Mutations in a minibinder against an Enterococcus Spx/MgsR protein

The target was an Spx/MgsR family RNA polymerase-binding regulatory protein from Enterococcus.

Target sequence: MQNILFSVAGNKSCTEVSKWLTNHDIPFIERRISTASPLKSKELFNLLSISQNGFEDIIKRNITHIKINEKDVSIEDLTTNELVSIIINNPAIFKTPILTTSDKILTGFKINELEDFFAKNKNDSNA

Starting binder sequence: NRLADIVDKYYKKVTEKNKDFDEEEIFDLLEKEIKEAIKTGNFTDDEKEIILLYLKVGRKFGIR

The two are predicted to dock like this:
Amino acid sequence: MQNILFSVAGNKSCTEVSKWLTNHDIPFIERRISTASPLKSKELFNLLSISQNGFEDIIKRNITHIKINEKDVSIEDLTTNELVSIIINNPAIFKTPILTTSDKILTGFKINELEDFFAKNKNDSNA
Amino acid sequence: NRLADIVDKYYKKVTEKNKDFDEEEIFDLLEKEIKEAIKTGNFTDDEKEIILLYLKVGRKFGIR
Repeated sequence: MQNILFSVAGNKSCTEVSKWLTNHDIPFIERRISTASPLKSKELFNLLSISQNGFEDIIKRNITHIKINEKDVSIEDLTTNELVSIIINNPAIFKTPILTTSDKILTGFKINELEDFFAKNKNDSNA
Repeated sequence: NRLADIVDKYYKKVTEKNKDFDEEEIFDLLEKEIKEAIKTGNFTDDEKEIILLYLKVGRKFGIR
């Protein structure tokens, strides 16, 4: 079981989540996404596959149009493949921080939701 | 994305040939055909995983 934190630079929520996980001794891998190290298609397909609502969980809700070649294009006019190809190159589109476990995803969340997220996964290892 | 285009192509073919199938039946057939295609094709293990992930996403949310 591996926790992955998808983050962007200069985002205070991402920093707070990273600190929270560290302070609670929760091991994780931080996957920093940027224009120099963009989200890969495989990573996005995996996020979609474990999400409850697909793109609605991953893309900021107010993003209805994407600028392509200085023109605004409606997301509704794009196929899934076209949309994936475009958004992986624009880290600002994602609801970072995005926290994943093996089969769960948490996006668009505040720090206080982390306690509930891990409390529900509490292991009872006592004999 | 070349790998997603492969799945989309098979999806289109399967849906056109089986217009009476519901989505569950379409994806069952699509999965069978895709798994056979990647078994006999020249794909890396990573590429096979991407194709299967795209198929899983398509089954869950639809291909558009």

Every structure and every effect on binding described here was computed by a predictive model, and none was measured.

The first mutant changed A to L at position 4, in the binder's first helix, and was superior to the starting design by the score. Alanine had reached only the target's N81, whereas leucine also lay against F45 and V84. The longer nonpolar side chain probably covered this hydrophobic patch more fully. The mutation was kept.

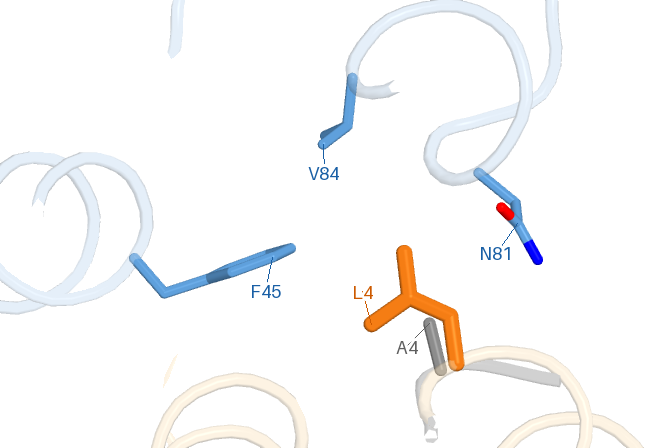
A to L at position 4, with the old side chain in gray, the new one in orange and target residues F45, N81 and V84 in blue. Each close-up shows one of several predicted models, with close polar atoms joined by dashes; a bond that most other predictions lack is treated as absent in the text.

Changing K to L at position 56, in the third helix, was expected to reduce affinity greatly. The lysine had rested against the target's S49, and the mutant could not be placed on the target reliably. Leucine may suit this polar spot poorly, but there were no dependable contacts to check. K56 stayed.

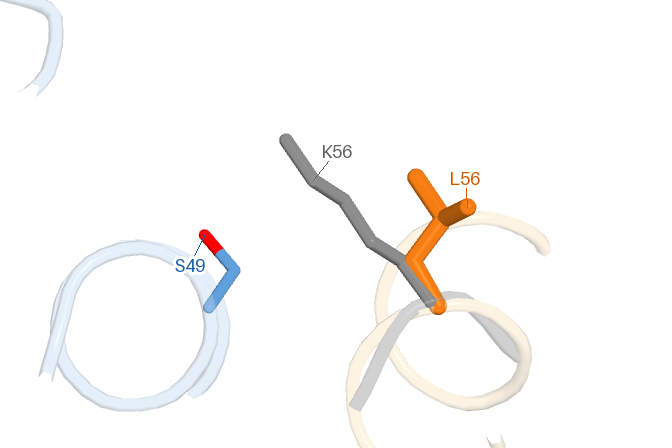
K to L at position 56 beside target S49, with the mutant laid onto the earlier design's pose.

A mutant combining D to N at position 46, F to Y at position 61 and R to L at position 64 scored as inferior to the best design so far and was dropped. In the third helix, position 46 traded a salt bridge with the target's K42 for a hydrogen bond, while the tyrosine formed hydrogen bonds to target L48, S51 and G54. At the binder's C-terminus, leucine lost arginine's bonds to the target backbone at I75 and L78. The losses may have outweighed the new bonds.

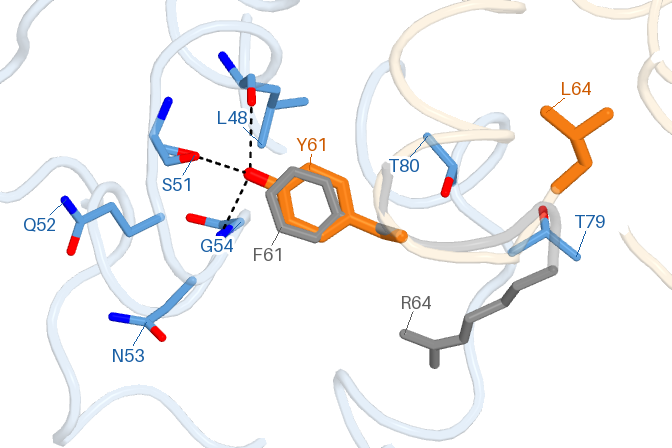
F to Y at position 61 and R to L at position 64, with target L48, S51 to G54, T79 and T80.

Together, L to R at position 53, F to I at position 61 and R to Q at position 64 were far inferior by the score and were discarded. Binder L53, in the third helix, had touched the target's F45 and N46, and F61 had covered the target loop from Q52 to G54. No trustworthy complex emerged, so the cause remained unclear.

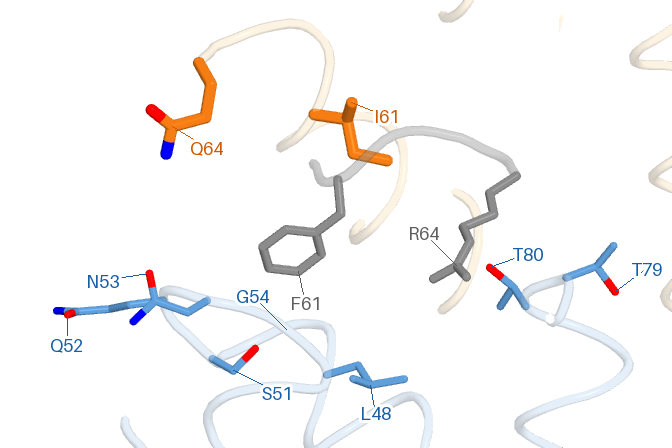
F to I at position 61 and R to Q at position 64, overlaid on the earlier pose near target Q52 to G54, T79 and T80.

The next mutant carried E to Q at position 49, I to D at position 50 and F to Q at position 61, and was expected to reduce affinity sharply. Binder E49 had formed a salt bridge with the target's K42, and binder I50 had leaned on the same lysine. The mutant's placement was uncertain, perhaps because it gave up that charge pair and two hydrophobic side chains at once. It was set aside.

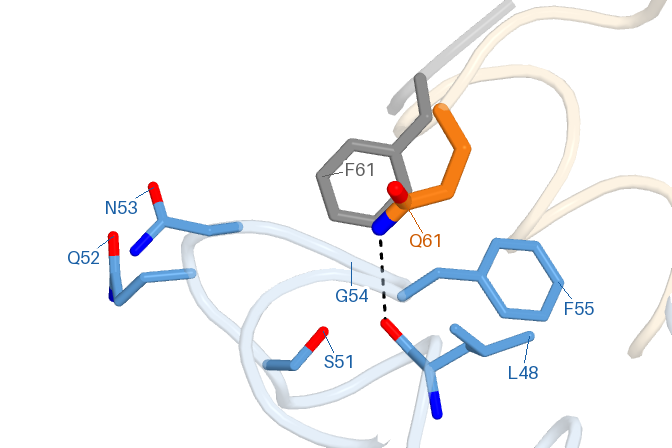
F to Q at position 61, with target L48 and S51 to F55.

On its own, F to S at position 61 was far inferior by the score and was not kept. With the ring gone from the target's Q52, N53 and G54, the binder had no convincing position. A broad, flat side chain seemed to suit this loop, where glycine leaves the backbone accessible.

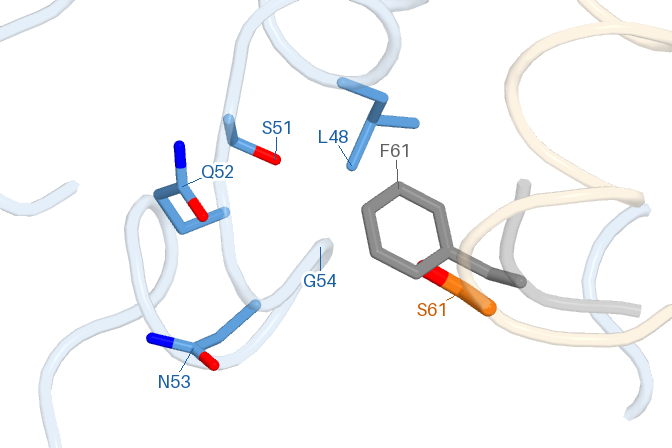
F to S at position 61, with target L48 and S51 to G54.

D to S at position 5, T to K at position 15 and R to K at position 64 were jointly expected to enhance affinity. In the first helix, serine preserved a hydrogen bond to the target's N81, and position 15 made no lasting contact before or after. Position 64 exchanged its bonds to the target backbone at I75 and L78 for one at E76, and its own backbone now bonded to target T80. This rearrangement was a plausible source of the gain, though it was not isolated. All three mutations were carried forward.

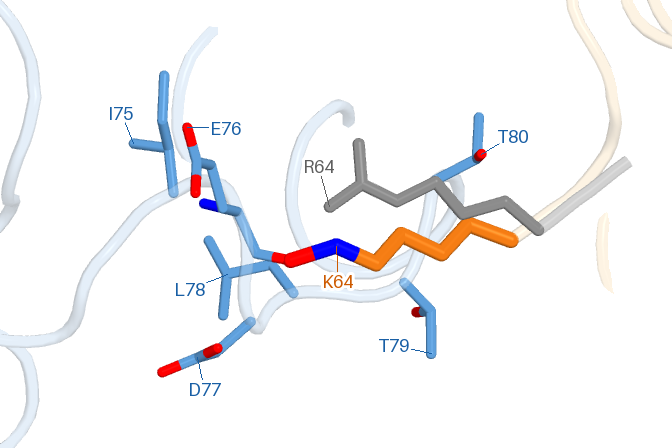
R to K at position 64, with target residues I75 to T80.

Pairing L to V at position 53 with K to Y at position 60 gave a mutant far inferior by the score, and neither was retained. L53 had contacted the target's F45 and N46, and K60, further along the third helix, had bonded to the target backbone at S49 and S51. The new arrangement could not be predicted with confidence. Valine's shorter reach or the loss of lysine's amino group could have been responsible.

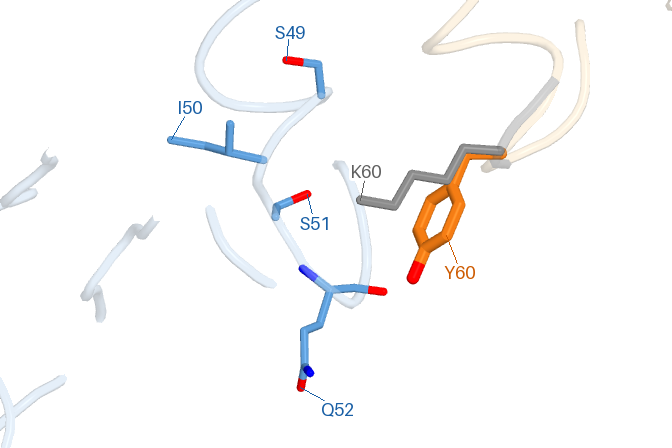
K to Y at position 60, superimposed on the earlier pose beside target S49 to Q52.

With Y to F at position 54 and F to I at position 61, a large reduction in affinity was expected. Position 54, in the third helix, still met the target's F45 and T80, while isoleucine left the Q52 to G54 loop for target L48 and F55. Uncovering the loop fitted the earlier serine result, although the missing tyrosine hydroxyl may also have mattered. The pair was dropped.

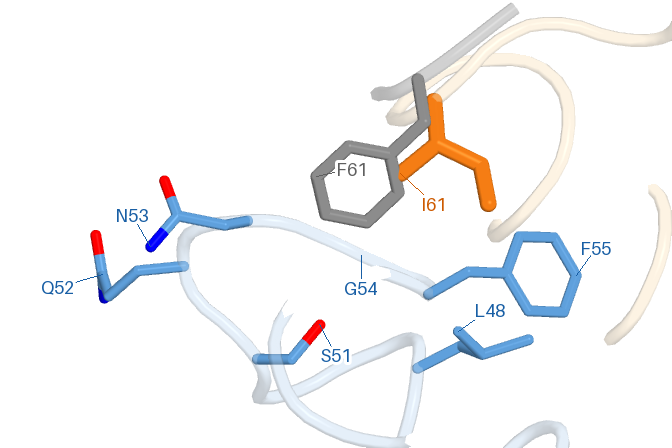
F to I at position 61, with target L48 and S51 to F55.

A mutant with D to F at position 8, L to I at position 29 and I to V at position 50 was far inferior by the score and was not adopted. Neither F8 in the first helix nor I29 in the second engaged the target consistently, and valine kept the contact with target K42. Elsewhere, binder N1 gained a bond to target S41, but binder L4, E49 and Y54 lost their packing against V84, K42 and T80, respectively. The binder may have shifted, through no clearly identifiable mutation.

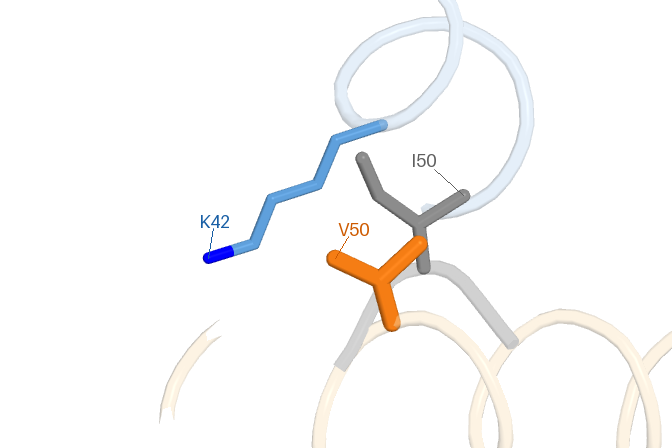
I to V at position 50 next to target K42.

Mutating V to W at position 57, in the third helix, was expected to reduce affinity severely. Valine had nestled among the target's F45, L48 and S49, and the mutant found no reliable fit. Tryptophan was probably too bulky for that space, and V57 remained.

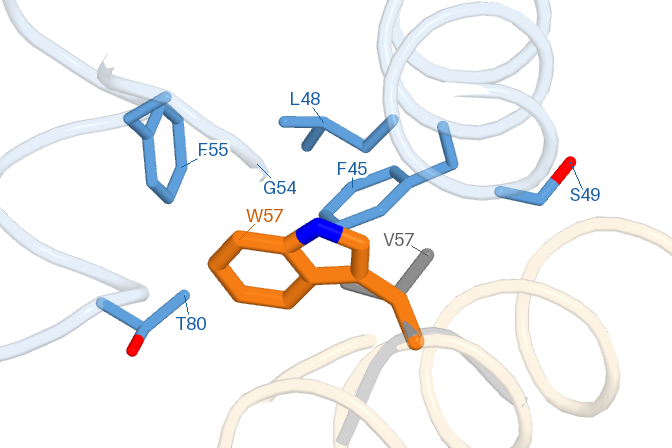
V to W at position 57, laid onto the earlier pose among target F45, L48, S49, G54, F55 and T80.

By the score, L to S at position 4 was far inferior to the best design so far. Serine hydrogen-bonded to the target's N81 but gave up F45 and V84, and the bonds from binder S5 to N81 and from binder K64 to target T80 disappeared. A polar contact apparently could not replace hydrophobic burial, and leucine stayed.

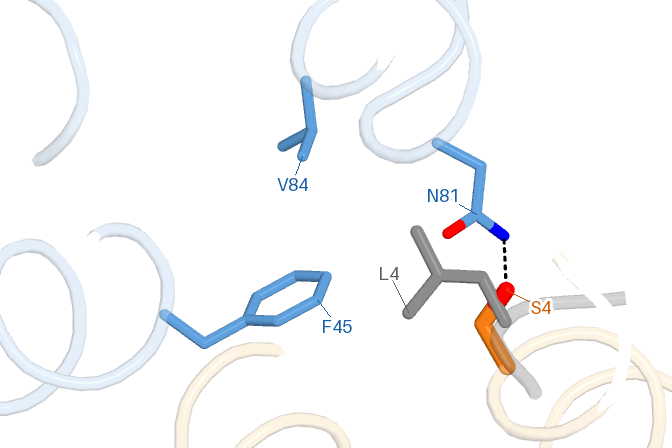
L to S at position 4, with target F45, N81 and V84.

For K to G at position 64, the expectation was much reduced affinity. Glycine only grazed the target's T79 and T80, and the bonds to E76 and T80 were gone. Since even the backbone bonds vanished, glycine may have left the chain end too flexible. The lysine was retained.

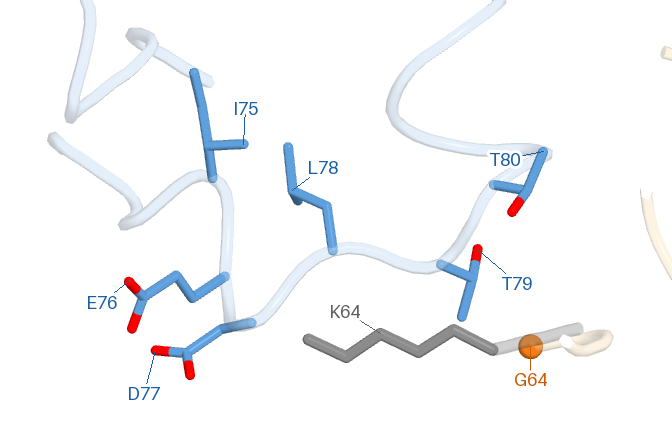
K to G at position 64, with target residues I75 to T80.

The mutation L to Y at position 4 proved far inferior by the score and was discarded. Tyrosine kept the target's F45 and N81 and bonded to S41, but lost V84. Binder Y54 and K64 also lost interactions with target T80, and binder S5 its bond to N81. The larger ring probably fitted the patch less well than leucine.

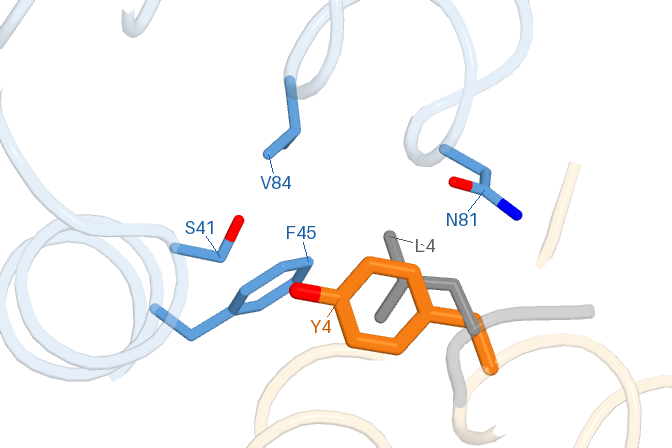
L to Y at position 4, with target S41, F45, N81 and V84.

Combining L to V at position 4, D to M at position 8 and F to Y at position 61 was expected to reduce affinity greatly. Valine touched the target's T80 instead of F45, N81 and V84, methionine found no stable partner, and binder K64 lost its bonds to T80. Tyrosine again bonded to target L48, S51 and G54, seemingly without compensating. None of these was kept.

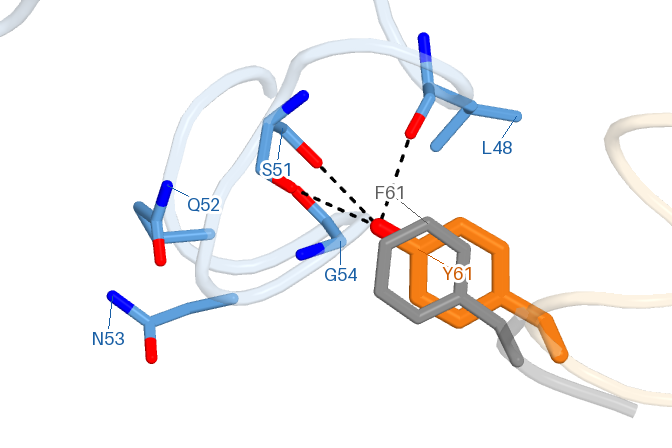
F to Y at position 61, with target L48 and S51 to G54.

N to S at position 1, R to Y at position 2 and D to S at position 22 made a mutant that was superior by the score, and it became the best design so far. The N-terminal residue kept its backbone hydrogen bond to the target's N81. Position 2 in the first helix and position 22 in a loop had no persistent target contact before or after, so the contacts did not explain the gain.

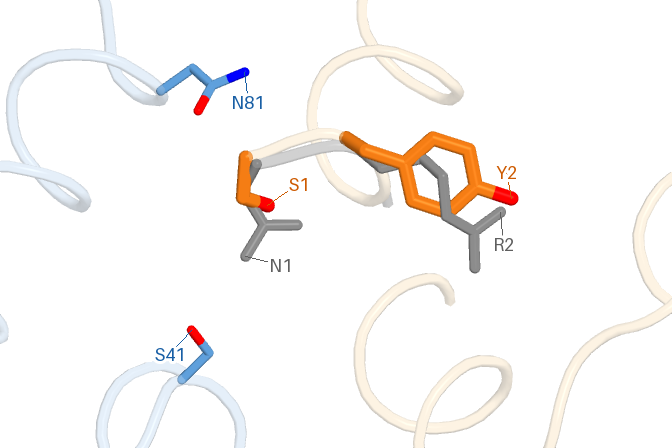
N to S at position 1 and R to Y at position 2, with target S41 and N81.

The set of S to T at position 5, D to E at position 8 and F to Y at position 61 scored as far inferior and was left behind. Threonine bonded to the target's N81, which serine by now only brushed, and position 8 remained marginal. Tyrosine covered the target's Q52 to G54 and made its usual hydrogen bonds, while binder L4 lost target V84. Every mutant containing Y61 had fared worse, which cast suspicion on it, though it was never tested alone.

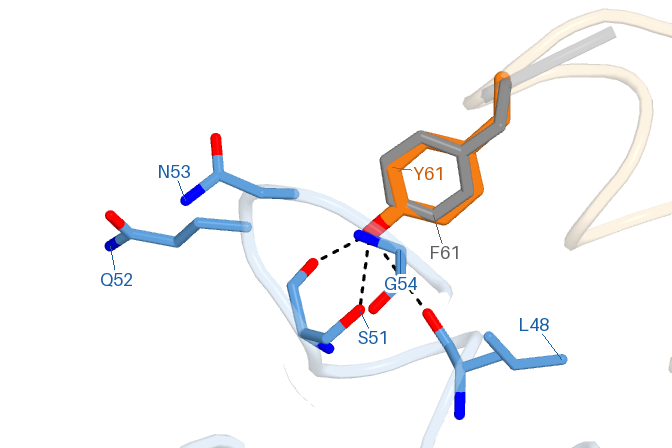
F to Y at position 61 beside target L48 and S51 to G54.

Changing I to V at position 50 and L to V at position 55, both in the third helix, was expected to enhance affinity, and both were kept. V50 touched the target's S41 and K42 as isoleucine had, position 55 had no regular target contact, and binder L53 lost target N46. These contacts offered no clear explanation. The result did suggest that the earlier mutant containing V50 had suffered from its other mutations or its different background.

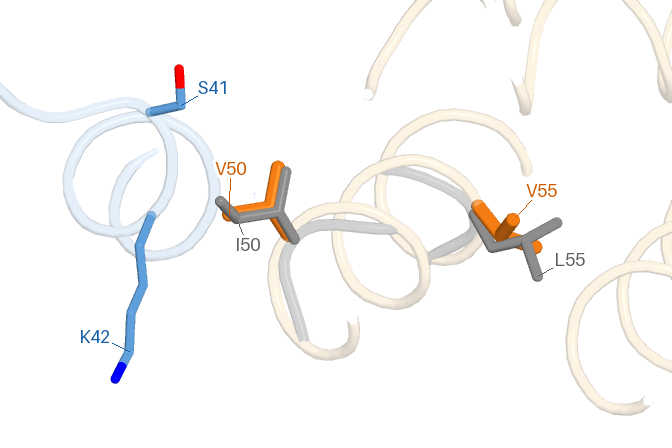
I to V at position 50 and L to V at position 55, with target S41 and K42.

That mutant was the best design overall, far superior to the start by the score and with a confidently predicted interface.

Final binder sequence: SYLLSIVDKYYKKVKEKNKDFSEEEIFDLLEKEIKEAIKTGNFTDDEKEVILLYVKVGRKFGIK

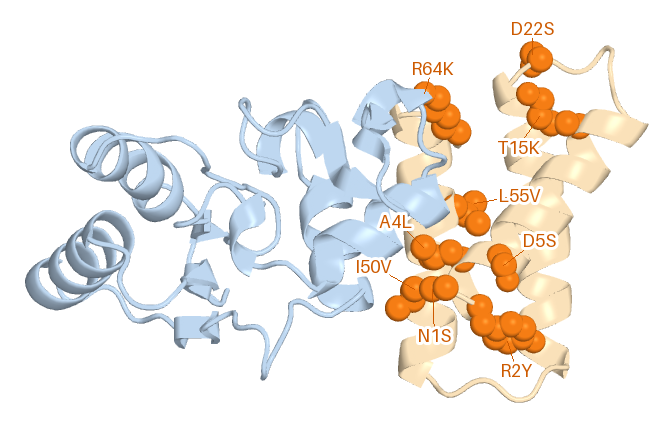
The whole final complex, with the target in pale blue, the binder in pale orange and side chains that differ from the start as orange spheres.

The predictions favored a medium-sized hydrophobic side chain at binder position 4, where leucine spanned the target's F45, N81 and V84. Along the third helix they favored a compact valine at 57 against target F45, L48 and S49, lysine at 56 beside S49, and phenylalanine at 61 over the Q52 to G54 loop. At 64 they favored a residue able to hydrogen-bond to the target backbone, as lysine did at E76 and T80. Less certainly, since these changed only in combination, they favored acids at 46 and 49 and a nonpolar residue at 50 around target K42, binder L53 and Y54 against target F45, and binder K60 bonded to the target backbone. They disfavored serine or tyrosine at 4, leucine at 56, tryptophan at 57, serine at 61 and glycine at 64, and extra hydrogen bonds at 4 or 61 never came with better predicted affinity.